The target is a bacterial universal stress protein.

Target sequence: MVQMKKILCAVDFSEASKEVASYAAYLAKGLNAEILVLYVAPSLSQYVGFHVPPSSIESFVKEIVAGADKSMESFLGEQFKDVNARGEVVTGYAAEEILNIAAEEKVELIVMGTHGRRGIDRILFGSVAERVVKNAQCPVLTVRPGASYA

Starting minibinder sequence: ESIVEKLYKELIKIVSDKDTAKKLKKTVKSDEDLIEFLETYLDPDVVEFLFSLGPEYLMFLFDVLGIFARGLITQKAVIKGFKILKDALEEEQQ

Modelled complex:
Amino acid sequence: MVQMKKILCAVDFSEASKEVASYAAYLAKGLNAEILVLYVAPSLSQYVGFHVPPSSIESFVKEIVAGADKSMESFLGEQFKDVNARGEVVTGYAAEEILNIAAEEKVELIVMGTHGRRGIDRILFGSVAERVVKNAQCPVLTVRPGASYA
Amino acid sequence: ESIVEKLYKELIKIVSDKDTAKKLKKTVKSDEDLIEFLETYLDPDVVEFLFSLGPEYLMFLFDVLGIFARGLITQKAVIKGFKILKDALEEEQQ
């Protein structure tokens, strides 16, 4: 019998993230598992080719992180009521941070949407979900946003 | 006025107009949707310039607009992002 006591739920705070979270919360409740809710914001390293003061980009990224932290607080209270959940906002490339944190935290399931992440990564490197599914060391549950509502 | 300055002003107009900003927030769910949106709301010469840029500039703009569309940053903050893009493009052109 497999053990699923630690779940990572990747979100982007779109409307689709609520649907993703509902599946993660349902599973965590049924499995008596804890959830790490993760948002990956863009990092300075993505824009090293820009010839502007690094402090300008750093300041802007800090505004994104601050907004994400605030959104995370509301999201946890609304979507993960009565679930052992915590949130984390990090910066980086989404697929890389999801994979790294899943490995570091030794999560036993990743729950994520197949659509709703913005960024050119999808054009250049394929979707975040594709990269996570191909490289994860645990099962990945993908949720297609807008397919149905219960 | 330079094409970079025109791009900057048109981006500001998009996020400053209530109806256009609401459409951005409501309808844009992917990079393809964002491309279609920009093709609709930017002048054709600005669109041509934008998609001639290196991928790092497009990545930044799409990240900035997507983050704004999801409500993570304010109108004032997204305009700061447009200023960073403008400054980067002007420095590259010199």

All structures and outcomes described here are predicted by computation, and none has been measured.

## Variant 1: D63E

Substituting D63E in the starting binder is expected to enhance affinity. In helix 5, the aspartate forms a hydrogen bond with target Y47 and a salt bridge with target R117. Glutamate gives up the hydrogen bond but keeps the bridge, and packs against target P42, L44, Y47 and R117. Its extra methylene probably lets it lie along these side chains while still pairing its charge. Binder D31 also gains a salt bridge to R117. This variant becomes the incumbent.

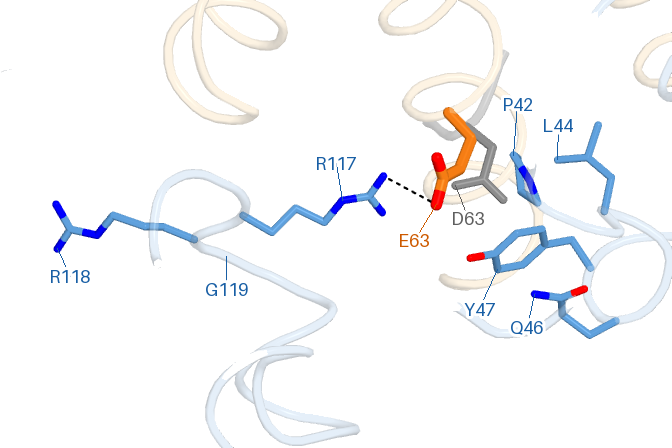
D63E is shown near target P42, L44, Y47 and R117, with the old side chain gray, the new one orange and target residues blue. These views use one predicted model apiece and draw its polar contacts as dashes; a bond that most other predictions lack is treated as absent in the text.

## Variant 2: G66F

With G66F, predicted affinity is essentially unchanged. The glycine in helix 5 has no steady target contact, whereas phenylalanine rests against target R117, as aromatic rings often do with arginine. However, binder E63 stops packing on that same arginine, and binder R70 trades a hydrogen bond to the backbone of target D12 for a salt bridge with that residue. The gains and losses may cancel. The incumbent stays.

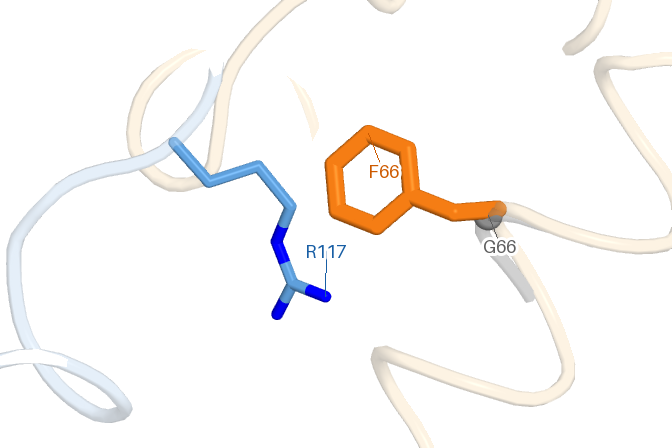
G66F is shown beside target R117.

## Variant 3: I67D

I67D is expected to reduce affinity sharply. The isoleucine in helix 5 packs against target P42 and I64, both nonpolar. With aspartate, the complex cannot be modelled reliably, so its new contacts are unknown. A likely explanation is that a short, charged side chain removes hydrophobic packing and is costly to strip of water in such surroundings. The binder keeps I67.

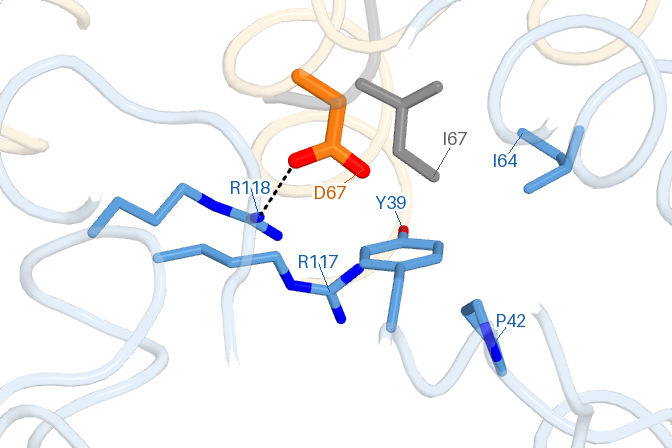
I67D is shown with target residues including Y39, P42 and I64.

## Variant 4: M59E+G66F+L72V+E91K

The combination M59E+G66F+L72V+E91K is expected to be a stronger binder. In helix 5, M59 touches target Y47, D121 and F125, of which glutamate keeps only F125, while F66 again meets target R117. In the following loop, L72 packs on target F13 and Y39; the smaller valine keeps F13 and exchanges Y39 for target G67 and A68. Position 91, in helix 6, touches target H51 with either charge.

Binder F60 also gains a backbone hydrogen bond to target Y47. Since G66F is neutral alone, the benefit presumably involves the other substitutions, but none can be singled out. All four pass into the new incumbent.

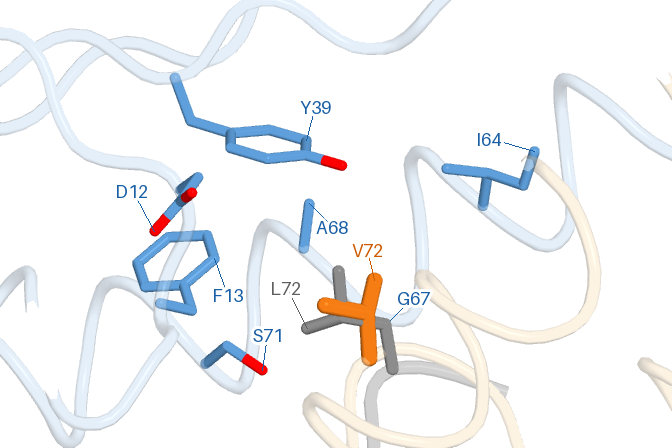
L72V is shown among target F13, Y39, G67 and A68.

## Variant 5: I35L+F66W+G81M

A much weaker binder is expected from I35L+F66W+G81M. In helix 3, leucine loses the contact that I35 makes with target I120. Tryptophan at 66 keeps target R117 and adds G116, and methionine at 81, in helix 6, packs against target F60, which the glycine only grazes. Meanwhile, the backbone hydrogen bond from binder F60 to target Y47 disappears. The two bulkier side chains may crowd the interface, though the contacts do not establish a cause. The incumbent is retained.

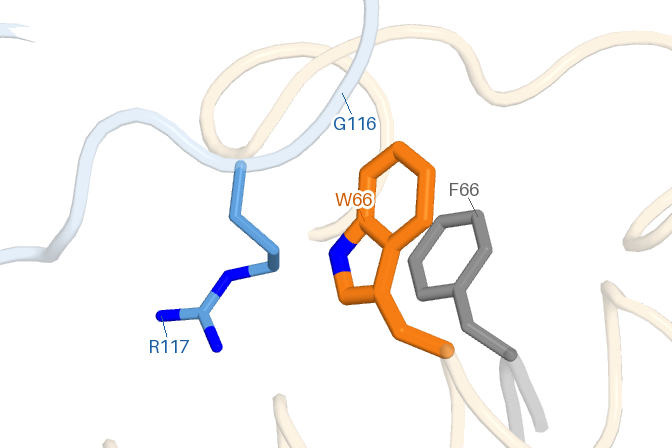
F66W is shown beside target G116 and R117.

## Variant 6: I35V

I35V is expected to leave affinity about the same. Valine is one carbon shorter than isoleucine and no longer reaches target I120 from helix 3. That contact therefore seems dispensable, which suggests that its loss alone does not explain the outcome of variant 5. The substitution is not adopted.

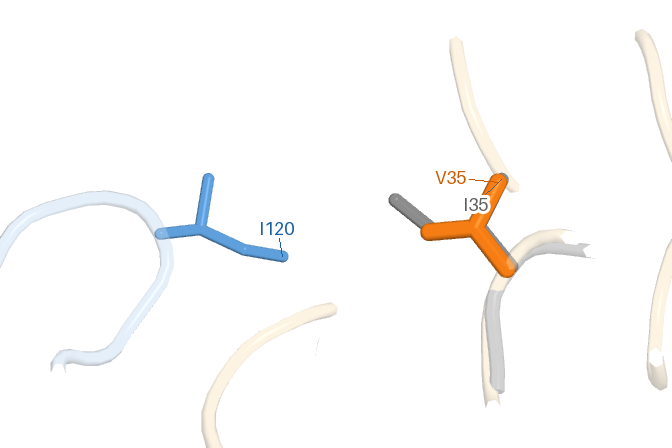
I35V is shown near target I120.

## Variant 7: Y57A+E59D+G71F+A88L

Y57A+E59D+G71F+A88L is expected to reduce affinity substantially. In helix 5, alanine removes the packing of Y57 against target F50, and position 59 trades its contact with target F125 for a salt bridge to target R117. Loop position 71 scarcely reaches target S71 as either glycine or phenylalanine. In helix 6, leucine at 88 keeps target F50 and adds V52.

Binder F60 also loses F50, so two aromatic partners leave that target ring. This is a plausible cause, although replacing a loop glycine could also strain the binder's backbone. None of the four is kept.

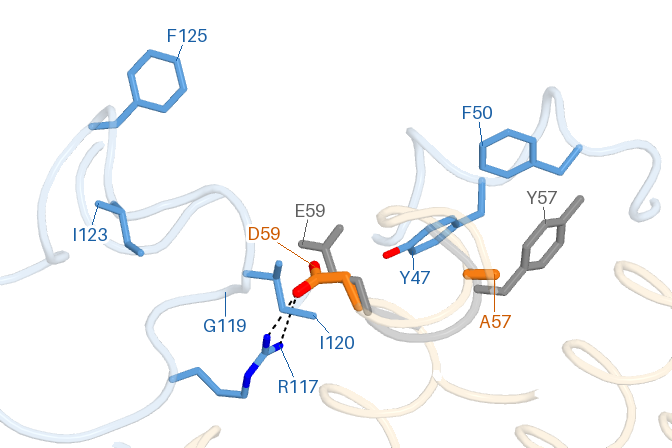
E59D and Y57A are shown with target residues including F50, R117 and F125.

## Variant 8: S30D+F60T+E63W+K80I

The variant S30D+F60T+E63W+K80I is expected to be a far weaker binder. Aspartate at 30, in helix 2, only brushes target H115 and G116, where serine has no steady contact. Threonine at 60 gives up the phenylalanine's packing on target Y47 and F50, along with the backbone hydrogen bond. Tryptophan at 63 packs on target A41, P42 and I64 but forfeits the salt bridge to R117. In helix 6, isoleucine at 80 touches target F60 instead of pairing with target E63.

Binder I67 also loses target P42. The new nonpolar contacts apparently cannot replace the lost aromatic packing and charge pairs, though the blame cannot be apportioned. The incumbent stands.

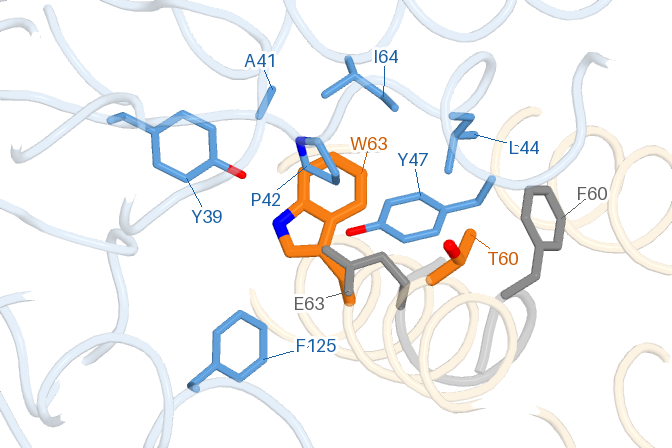
E63W and F60T are shown with target A41, P42, L44, Y47 and I64.

## Variant 9: D87E

No appreciable change in affinity is expected from D87E. The aspartate in helix 6 only skims target V52, and the longer glutamate packs against it. Valine offers the carboxylate no polar partner, which may be why the added reach counts for little. The binder keeps D87.

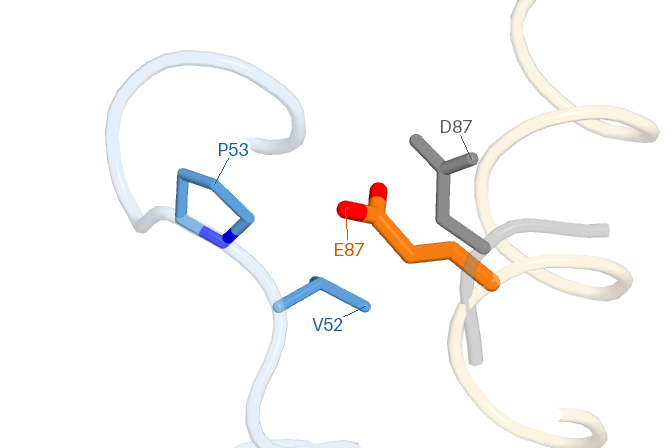
D87E is shown near target V52 and P53.

## Variant 10: D31N+A77Y+K80E+K91M

For D31N+A77Y+K80E+K91M, the expectation is a large reduction in affinity. Neutralizing loop residue D31 removes its salt bridge to target R117, and the asparagine packs on target I123 instead. In helix 6, tyrosine at 77 adds a hydrogen bond to the alanine's contact with target E63, while methionine at 91 largely loses target H51.

K80E breaks the salt bridge with target E63 and places a like charge nearby. Repulsion there is a reasonable suspect, but binder F66 and V72 also lose target R117 and F13, respectively. The set is discarded.

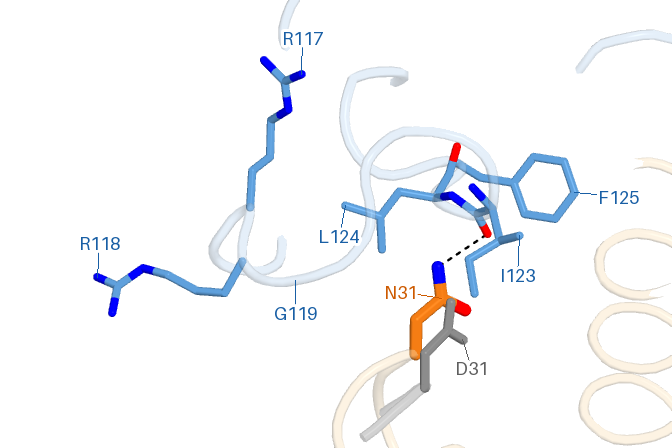
D31N is shown with target residues including R117 and I123.

## Variant 11: V64I

V64I is expected to bind about as well as the incumbent. Both side chains pack against target F60 from helix 5, and binder D31 gains a hydrogen bond to the backbone of target G119. The site seems to accept either branched hydrophobic residue without rewarding the extra carbon. Valine stays.

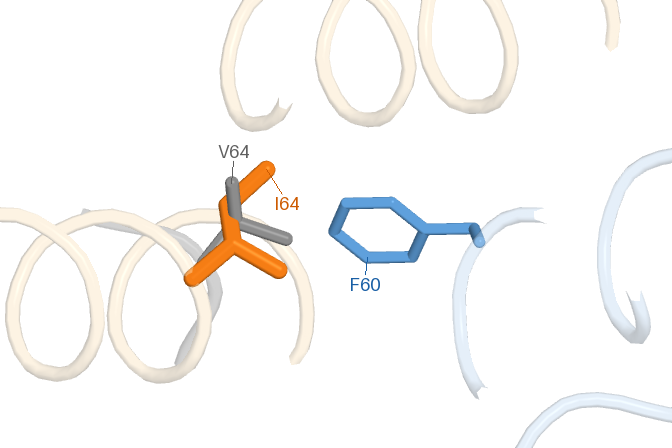
V64I is shown beside target F60.

## Variant 12: S30H+R70T+A77V

S30H+R70T+A77V is expected to enhance affinity. Position 30 has no steady target contact before or after. In helix 5, threonine at 70 keeps the arginine's packing on target F13 and S14 but gives up its salt bridge to D12. Valine at 77 keeps target E63 and also reaches target F60, a suitable partner for a nonpolar side chain.

Elsewhere, binder D31 loses its salt bridge to target R117, binder D33 forms one with target R122, and binder K29 meets target E15. Closer hydrophobic packing and these rearrangements may outweigh the lost charge pairs, but no single substitution can be credited. This variant becomes the incumbent.

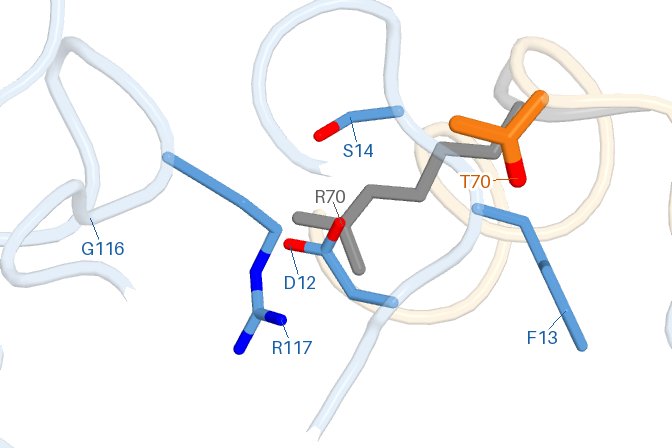
R70T is shown with target D12, F13 and S14.

## Variant 13: K29A+D33V+A88G

The trio K29A+D33V+A88G is expected to have little effect on affinity. Alanine at 29, in helix 2, still touches target E15 as the lysine does. Valine at loop position 33 loses the salt bridge to target R122, and glycine at 88 retains only slight contact with target F50. These interactions appear to contribute little, unless a gain, such as binder K91 packing on target H51, masks their loss. The incumbent is unchanged.

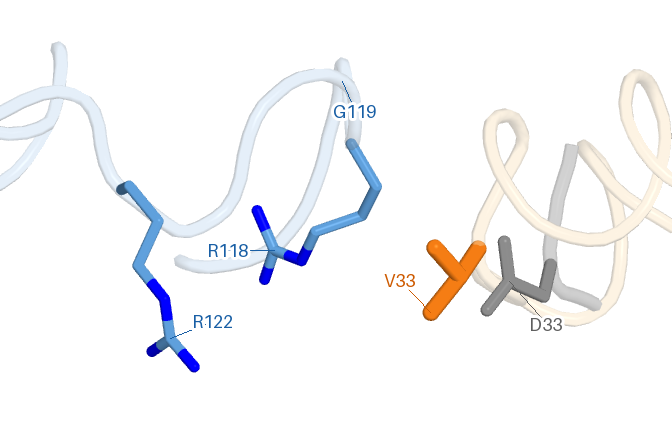
D33V is shown near target R118, G119 and R122.

## Variant 14: K29N+D31Y+F62M+T70R

K29N+D31Y+F62M+T70R is expected to be a weaker binder. Asparagine at 29 leaves target E15, and tyrosine at 31 loses the aspartate's packing and backbone hydrogen bond with target R118. In helix 5, methionine at 62 fails to keep the phenylalanine's contacts with target I120 and I123. Arginine at 70 restores the salt bridge to target D12 but loses F13.

The binder shifts on the target, and binder L58 also leaves I123. Reduced hold on the target's R118 to I123 stretch may explain the decline, though the shift blurs individual effects. The variant is set aside.

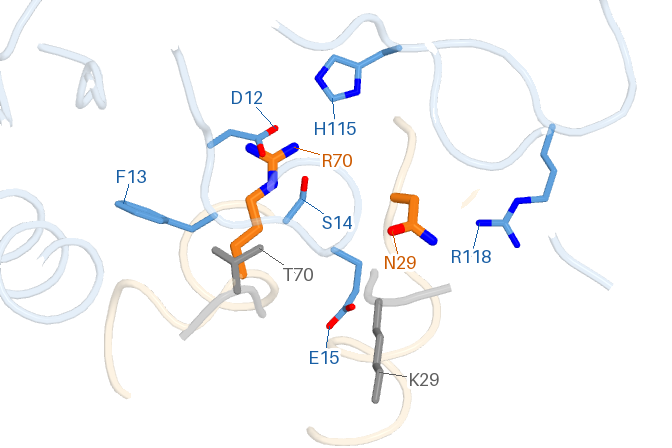
T70R and K29N are shown with target D12, F13, S14, E15 and H115.

## Variant 15: F60M

F60M is expected to leave affinity at a similar level. Like phenylalanine, methionine packs from helix 5 against target Y47 and F50, although it loses target F60, and binder I84 loses F50. A sizeable nonpolar side chain thus seems sufficient here, even without a ring. The incumbent keeps phenylalanine.

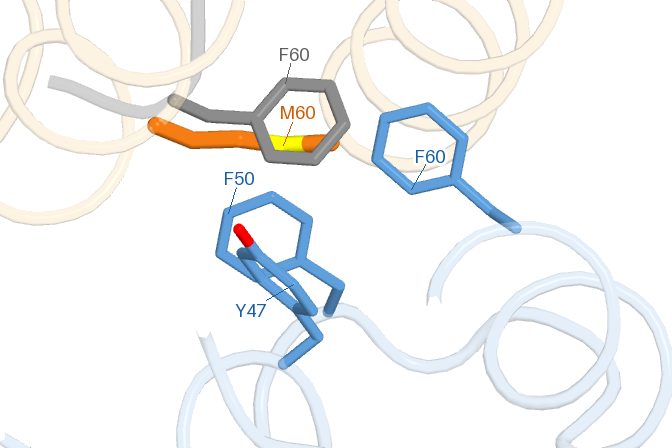
F60M is shown with target Y47, F50 and F60.

## The final design

The best design overall is variant 12, which carries S30H+M59E+D63E+G66F+R70T+L72V+A77V+E91K. It is expected to be a much stronger binder than the starting design, and its interface is modelled with confidence.

Final sequence: ESIVEKLYKELIKIVSDKDTAKKLKKTVKHDEDLIEFLETYLDPDVVEFLFSLGPEYLEFLFEVLFIFATGVITQKVVIKGFKILKDALEKEQQ

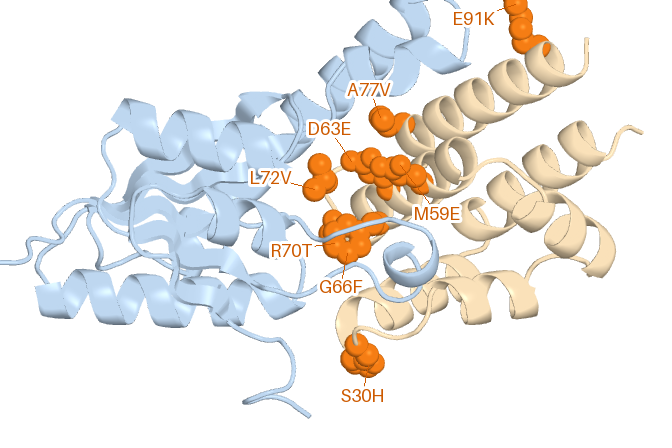
The final complex is shown with the target pale blue, the binder pale orange and the side chains that differ from the start as orange spheres.

## What the target wants from a binder

The predictions favor a largely hydrophobic face on binder helices 5 and 6. The clearest requirement is at binder 67, where isoleucine covers target P42 and I64 and aspartate should be avoided. Binder 60 suits phenylalanine or methionine against target Y47 and F50, and binder 64 suits valine or isoleucine against target F60. Binder Y57 and I84 add packing on target F50, while L58 and F62 cover target I123.

At binder 63, glutamate is favored over aspartate, although its salt bridge to target R117 is absent from the final model. Binder K80 supplies a positive partner for target E63. Compact residues at binder 70, 72 and 77 are favored as parts of combinations.

On the less certain evidence of grouped substitutions, the predictions argue against small residues at binder 57 and 60, removing the positive charge at 80, and adding bulk at glycines 71 and 81. Extra contacts alone do not ensure higher predicted affinity, and the modelled salt bridges to target D12 and R122 appear expendable.